Biochemist: The target is a nuclear transport factor 2 family protein: MNIVAGLESLPEGPVRRMFAAAGDHDLEALVAEFSENYINITPNHPERNFAGTRQVRANWTSLFAGIPDLALQVHNAAAADERTVWVEWSLHGNRRDGPAVELAGVAIFTVDQGKLVGVHFYLEPVERASGDIDIAVRTTAGPVLPVGPEP

The starting design is a 72-residue minibinder: SSSSSDEDEDLTEEEFKAVAAKFEELLEEYEEENGKATYTDLYDLAEEAAEAVGVSEFQLAIFAFRYFPVNI

Co-folded model of the target and the binder:
């Protein structure tokens, strides 16, 4: 039994049903919520953009196989309008091949005619030991200049 | 033992390496003829590699999970 914490925060509809199916590891129930014209956009990794339900099935098949105890949590959700649902969520579990997995982020779903027709998908690994804010800011702003004028 | 290499059997290290080697061979051939593979093309090539090595659909799913970046 894989109860999704926070599931009731999602509005009734295909997004809630999709998350429930994912929590149950019910591949067929999950895929059924997607339109055959579904468009998946991963803006941080545009090379992973895809369309259609065949890839949805492949992705979730791999996730369920690779993380047999995969569990999901919904942290916050908002129906921005009748067709748009924002979801802050995470997933975690133990990889069959080794270490624990923890991903967190946001998905912005588009719904049409009772099905998922699109998403902007921002789910990334949680980094628990990635340095403090001073290091992160310095990395973003650029390295210390070398001796001489070179930036 | 015989036909019980069924859907849920895990992928051995030797099987993983065999599928990976076949996948890379197919990918090189594909990209030489067609240009850079798309995300969907990569999965199609992995499916072909798994079939060539003789692993199950479940073992393909494990391979893909391990070999490709995890992203949904």
């Amino acid at each position: 039994m894989n109860i999704v914490a926070g599931l009731e925060s999602l509005p009734e509809g295909p997004v809630r049903r999709m998350f429930a199916a994912a929590g149950d590891h019910d591949l067929e129930a999950l895929v059924a919520e997607f339109s055959e014209n579904y468009i998946n956009i991963t803006p941080n990794h545009p090379e992973r953009n895809f369309a259609g339900t065949r890839q949805v099935r492949a992705n979730w098949t791999s996730l369920f196989a690779g993380i047999p105890d995969l569990a999901l949590q919904v942290h916050n959700a908002a129906a921005a309008d009748e067709r748009t649902v924002w979801v802050e969520w995470s997933l975690h579990g133990n990889r069959r091949d080794g270490p624990a997995v923890e991903l967190a982020g946001v998905a912005i779903f588009t719904v049409d005619q009772g099905k998922l027709v699109g998403v902007h998908f921002y789910l990334e690994p949680v980094e628990r030991a990635s340095g403090d804010i001073d290091i992160a800011v310095r990395t973003t702003a650029g390295p210390v200049l070398p001796v001489g004028p070179e930036p | 033992s015989s036909s019980s290499s069924d859907e849920d059997e895990d992928l051995t290290e030797e099987e993983f390496k065999a599928v990976a080697a076949k996948f890379e061979e197919l990918l090189e051939e594909y990209e030489e003829e067609n240009g850079k593979a798309t995300y969907t093309d990569l999965y199609d090539l992995a499916e072909e590699a798994a079939e060539a090595v003789g692993v199950s659909e479940f073992q393909l799913a494990i391979f893909a999970f391990r070999y490709f970046p995890v992203n949904i």

How does it sit?

Structural biologist: All structures and binding outcomes here are computed, not measured. The binder's second helix meets target Arg48, Arg54, Gln55 and Ala58. Its third helix lies along the target's stretch from Thr61 to Ile67, beside Arg95 and Arg96, and its tail reaches target Trp60, Trp89 and Phe121.

Biochemist: What impact does F65V have on binding strength?

Structural biologist: Predicted strength falls sharply. Binder Phe65, on the third helix, rests against target Ser62, Leu63, Gly66, Ile67 and Arg95, and the mutant has no reliable placement. Valine may cover too little of that patch in this particular background.

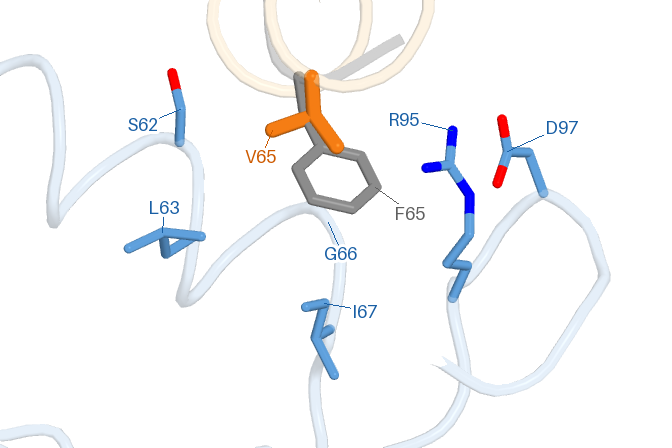
F65V overlaid on the earlier pose, with the old side chain gray, the new orange, and target residues including Leu63, Ile67 and Arg95 blue. Here and below, any dashes link polar atoms that lie close in one sampled model; the text counts only contacts that most of the models share.

Biochemist: Gain, loss or no change from F65T?

Structural biologist: A large predicted loss, with no dependable pose. Threonine is small and polar, probably a poor substitute for the ring against target Leu63 and Ile67.

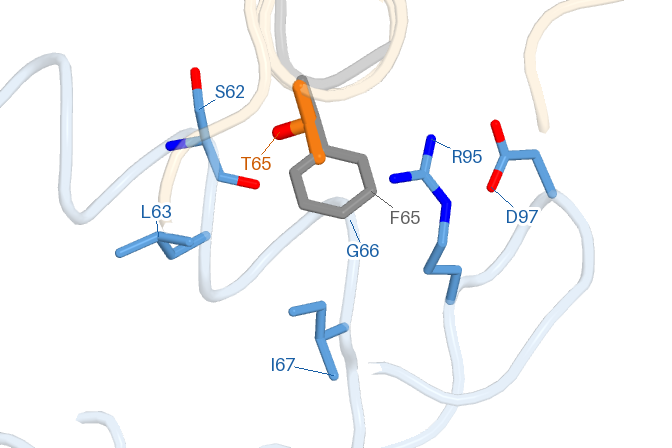
F65T on the earlier pose, near target Leu63, Ile67 and Arg95.

Biochemist: Should I expect T40N, A61L and P69Y together to boost binding?

Structural biologist: No, expect a steep decline. Originally, binder Thr40 hydrogen-bonds to target Gln55, binder Ala61 touches target Thr61, and binder Pro69 leans on target Arg48. The mutant cannot be placed confidently, and no single swap can be blamed.

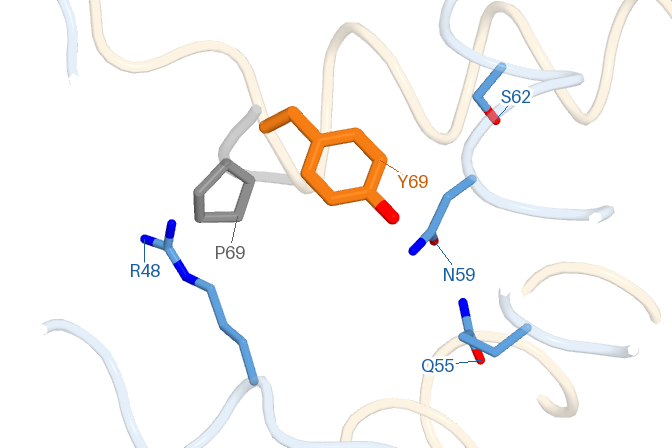
P69Y on the earlier pose, with target Arg48, Gln55, Asn59 and Ser62.

Biochemist: How would D10E change engagement with the target?

Structural biologist: It weakens predicted engagement. Binder Asp10, in a loop, lies against target Arg96. Glutamate keeps the charge and adds a methylene, but its position is uncertain, so the contacts don't explain the drop.

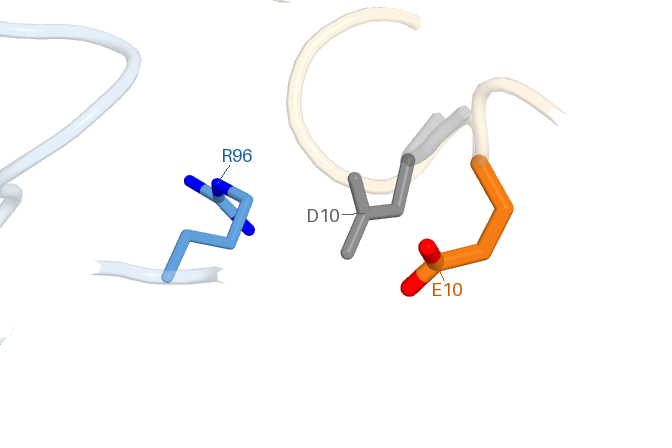
D10E beside target Arg96.

Biochemist: Would A61H count as affinity-maturing?

Structural biologist: No, it erodes predicted affinity. Binder Ala61 sits against target Thr61 and makes a backbone hydrogen bond to target Ser62. Histidine yields no trustworthy pose, perhaps because the helices approach too closely for a ring.

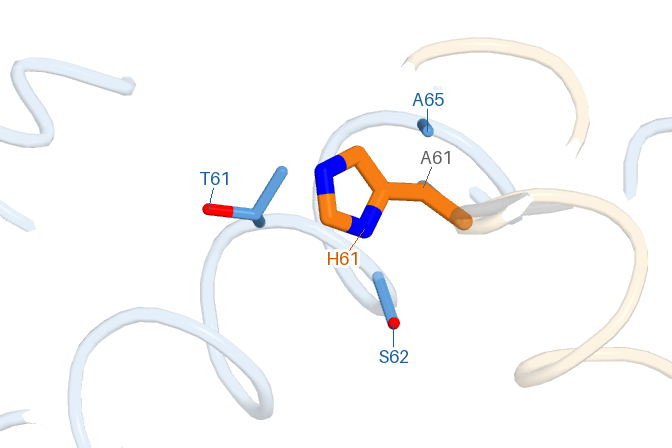
A61H with target Thr61, Ser62 and Ala65.

Biochemist: What would you anticipate from A61K?

Structural biologist: A large decline in modelled binding, with no settled pose. A long, charged lysine plausibly crowds the spot where alanine's methyl meets target Thr61. The start remains the running best.

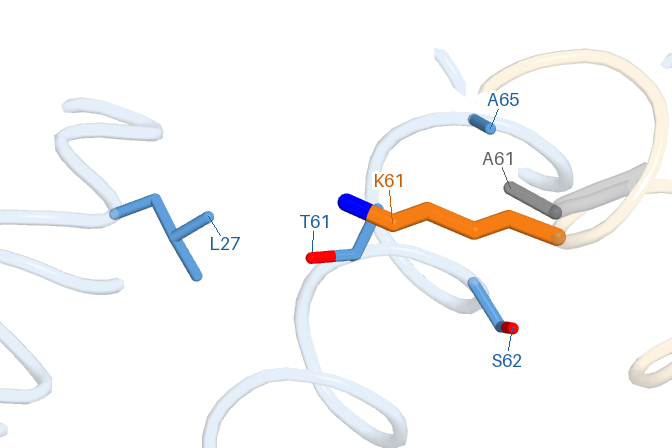
A61K on the earlier pose, near target Leu27, Thr61, Ser62 and Ala65.

Biochemist: What do F58L, A64E and I72E together do to binding strength?

Structural biologist: Computed strength drops greatly. Binder Phe58 contacts target Ala65 and Arg96, binder Ala64 grazes target Ser62, and binder Ile72 nestles among the target's aromatic rings. Burying a carboxylate there could be costly, but the mutant's pose is unresolved and the swaps aren't separated.

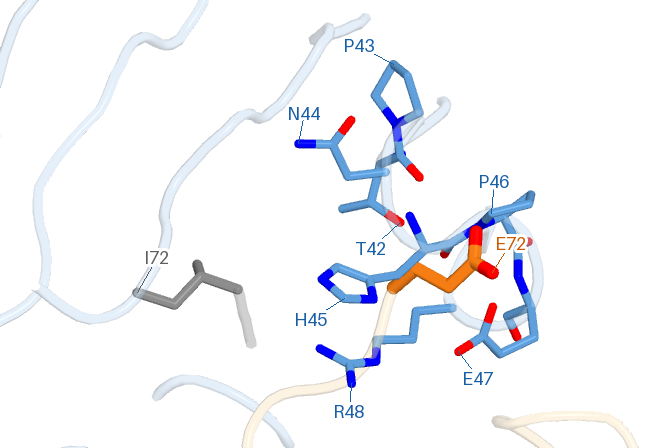
I72E on the earlier pose, with target Thr42 through Arg48.

Biochemist: Gain, loss or no change from I72M?

Structural biologist: A large predicted gain. Binder Met72 keeps isoleucine's contacts with target Trp60, Trp89 and Phe121, adds Leu63, Leu91 and Leu123, and forms a backbone hydrogen bond to Trp60. Its longer, flexible chain seems to fit this hydrophobic pocket better. Elsewhere, binder Glu47 gains a salt bridge with target Arg54, and binder Asn71 meets target Phe50. This becomes the running best.

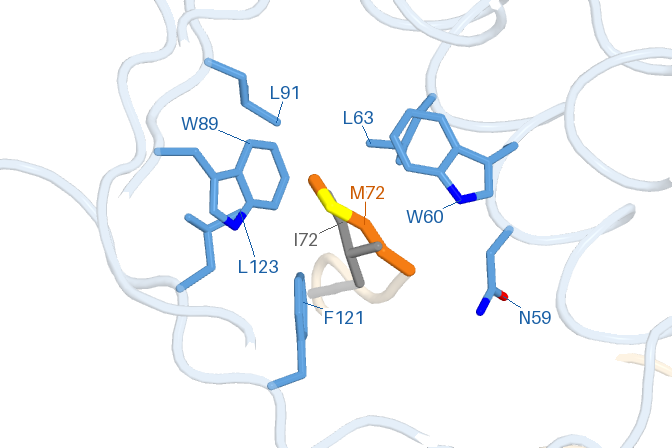
I72M among target Trp60, Leu63, Trp89, Leu91, Phe121 and Leu123.

Biochemist: With Met72 in place, should I expect F65A to boost binding?

Structural biologist: No, expect a severe decline. The mutant has no convincing pose, and a lone methyl probably cannot span the patch from target Leu63 to Arg95 that phenylalanine covers.

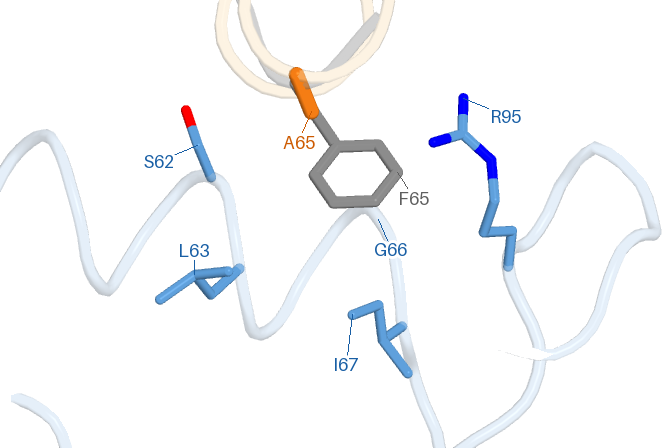
F65A on the earlier pose, facing target Leu63, Gly66, Ile67 and Arg95.

Biochemist: How would F65E change engagement?

Structural biologist: It greatly weakens modelled engagement, leaving the placement uncertain. Although target Arg95 is nearby, the ring's other partners include Leu63 and Ile67, which presumably offer little to a charge stripped of water.

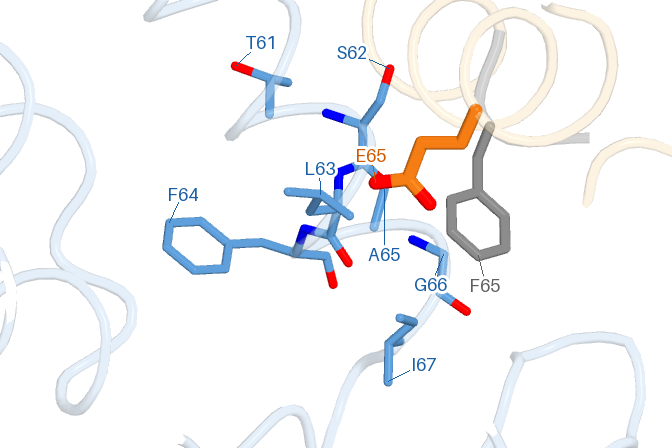
F65E on the earlier pose, along target Thr61 through Ile67.

Biochemist: Would A64Y be an affinity-maturing change?

Structural biologist: Yes, predicted affinity improves. Binder Ala64 only brushes target Ser62, whereas tyrosine rests on it and reaches target Gln55 with a hydrogen bond, which may explain the gain. Binder Tyr39 also gains a hydrogen bond to target Asn59, though binder Ala61 loses its bond to target Ser62 and binder Asn71 leaves target Phe50. Tyr64 joins Met72 in the running best.

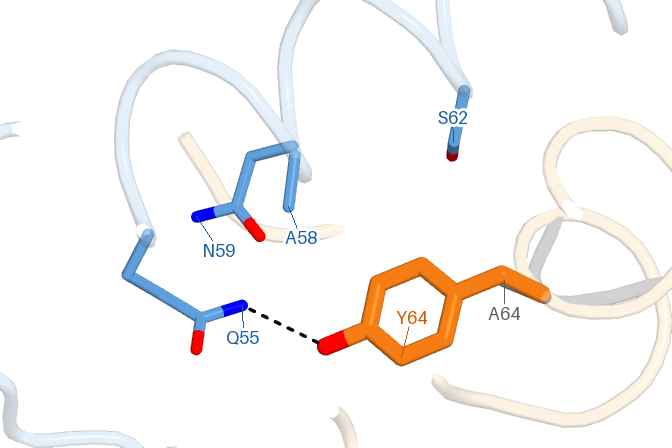
A64Y with target Gln55, Ala58, Asn59 and Ser62.

Biochemist: What outcome would you anticipate from F58V?

Structural biologist: A large predicted decline. Binder Phe58 lies against target Ala65 and Arg96, and a flat ring is a good partner for arginine. Valine may be too short to replace it, though there is no firm pose to check.

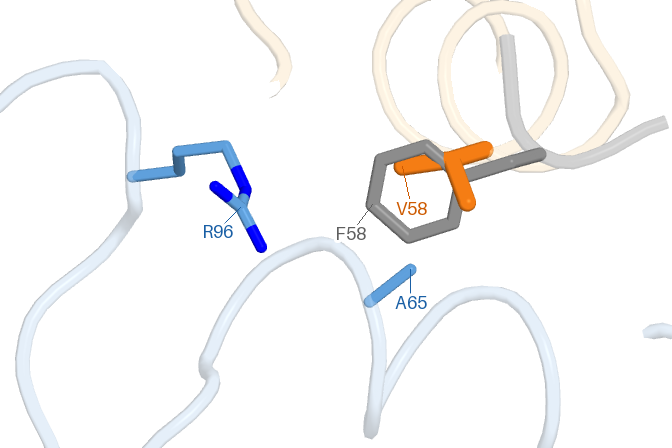
F58V beside target Ala65 and Arg96.

Biochemist: What is the impact of M72I on binding strength?

Structural biologist: Predicted strength decreases sharply. Isoleucine still touches target Trp60, Leu63 and Phe121, but loses Trp89, Leu91, Leu123 and the backbone hydrogen bond. Binder Tyr39 also loses its bond to target Asn59. This reversal supports the idea that methionine's reach matters.

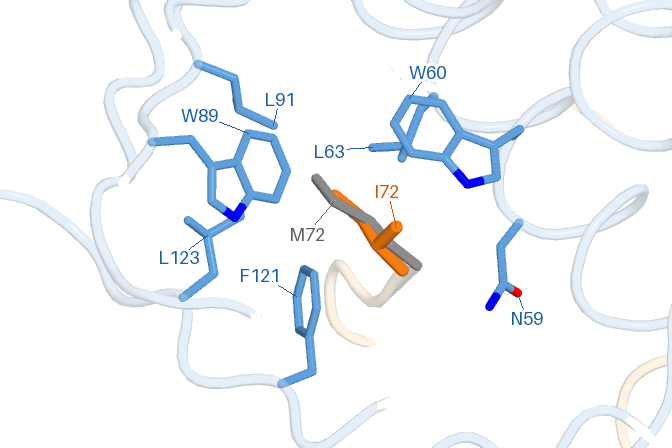
M72I among target Trp60, Leu63, Trp89, Leu91, Phe121 and Leu123.

Biochemist: Gain, loss or no change from M72H?

Structural biologist: A large computed loss, without a reliable pose. Histidine's rigid, polar ring likely suits the target's tryptophan- and leucine-lined pocket less well than pliable methionine, so Met72 stays.

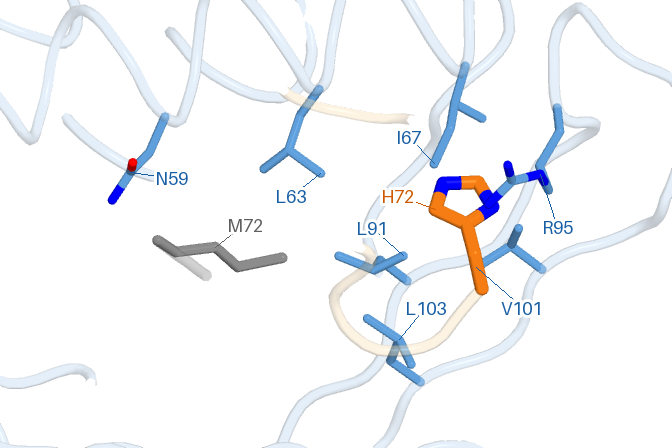
M72H on the earlier pose, near target Leu63, Ile67, Leu91 and Leu103.

Biochemist: Should I expect I62L, Y64A and F65V together to boost binding?

Structural biologist: Yes, a boost is predicted, and all three enter the running best. Binder Leu62 keeps isoleucine's contacts with target Ala65 and Arg96, and binder Val65 meets the same partners as phenylalanine. Binder Ala64 gives up the hydrogen bond to target Gln55. Binder Ala61 now presses on target Ser62, and binder Arg66 on target Arg95 despite their like charges. Meanwhile, binder Tyr39 loses its bond to target Asn59, and binder Tyr43 and Glu47 lose their links to target Arg54.

F65V alone is very damaging in the starting design, so its effect evidently depends on the surrounding sequence. The helix may settle differently here, but the contacts don't clearly explain the gain, and no one swap earns the credit.

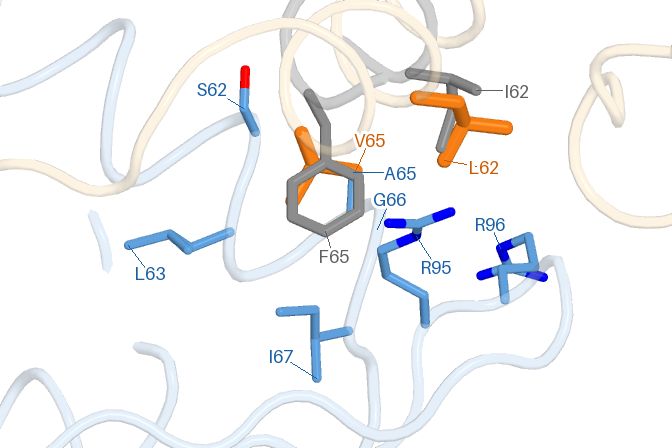
F65V and I62L with target Leu63, Ala65, Ile67, Arg95 and Arg96.

Biochemist: How would E7D, V65K and R66K together change engagement?

Structural biologist: They weaken predicted engagement greatly, and no clear pose emerges. Binder Glu7 has no steady target contact, while binder Arg66 forms a salt bridge with target Asp97. Replacing binder Val65 with lysine would bring positive charge against target Leu63, Ile67 and Arg95. That is a plausible cause, but it isn't isolated.

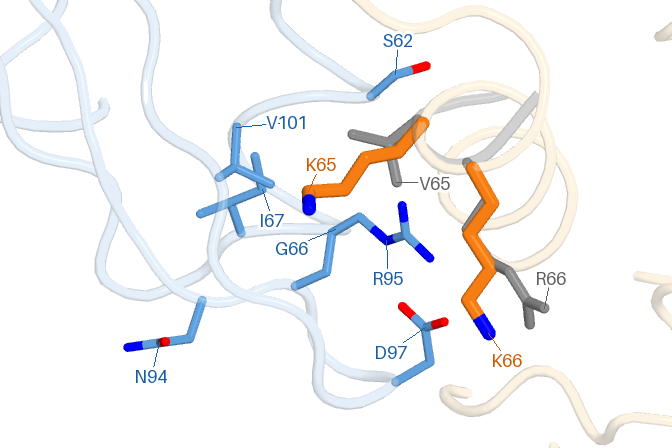
V65K and R66K on the earlier pose, near target Ile67, Arg95 and Asp97.

Biochemist: Which design is best overall?

Structural biologist: The one carrying I62L, F65V and I72M, predicted to bind far better than the start: SSSSSDEDEDLTEEEFKAVAAKFEELLEEYEEENGKATYTDLYDLAEEAAEAVGVSEFQLALFAVRYFPVNM

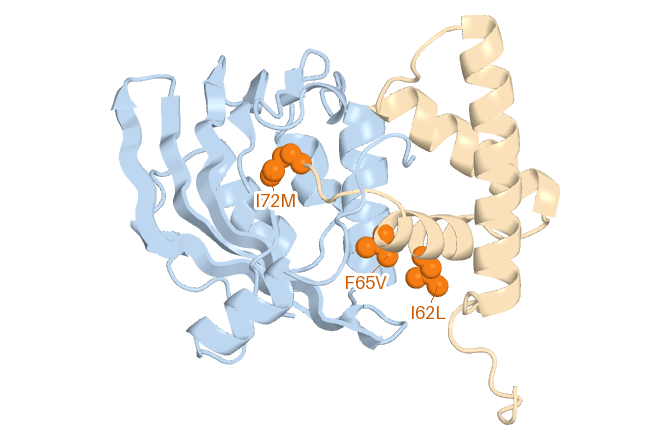
The final complex, with the target pale blue, the binder pale orange, and side chains that differ from the start as orange spheres.

Biochemist: So what does this target want from a binder?

Structural biologist: Most clearly, the predictions favor a long, flexible hydrophobic side chain at binder position 72, with methionine well ahead of isoleucine or histidine. In the final model it retains target Trp60 and Phe121, while its other partners shift to Met18, Phe34, Phe109 and Val119.

On the binder's third helix, they favor phenylalanine at 58, little alanine at 61, an aliphatic residue at 62, and a nonpolar one at 65. That can be phenylalanine, or valine in the company of Leu62, Ala64 and Met72. Tyrosine at 64 helps in one background but is dispensable.

Around this core, binder Thr40, Asp44, Arg66 and Asn71 make polar links to target Gln55, Arg54, Asp97 and Asn40, respectively, though none is tested alone. The predictions disfavor bulk at binder position 61, valine at 58, glutamate at 10, alanine at 65, and polar or charged side chains at 65 and 72.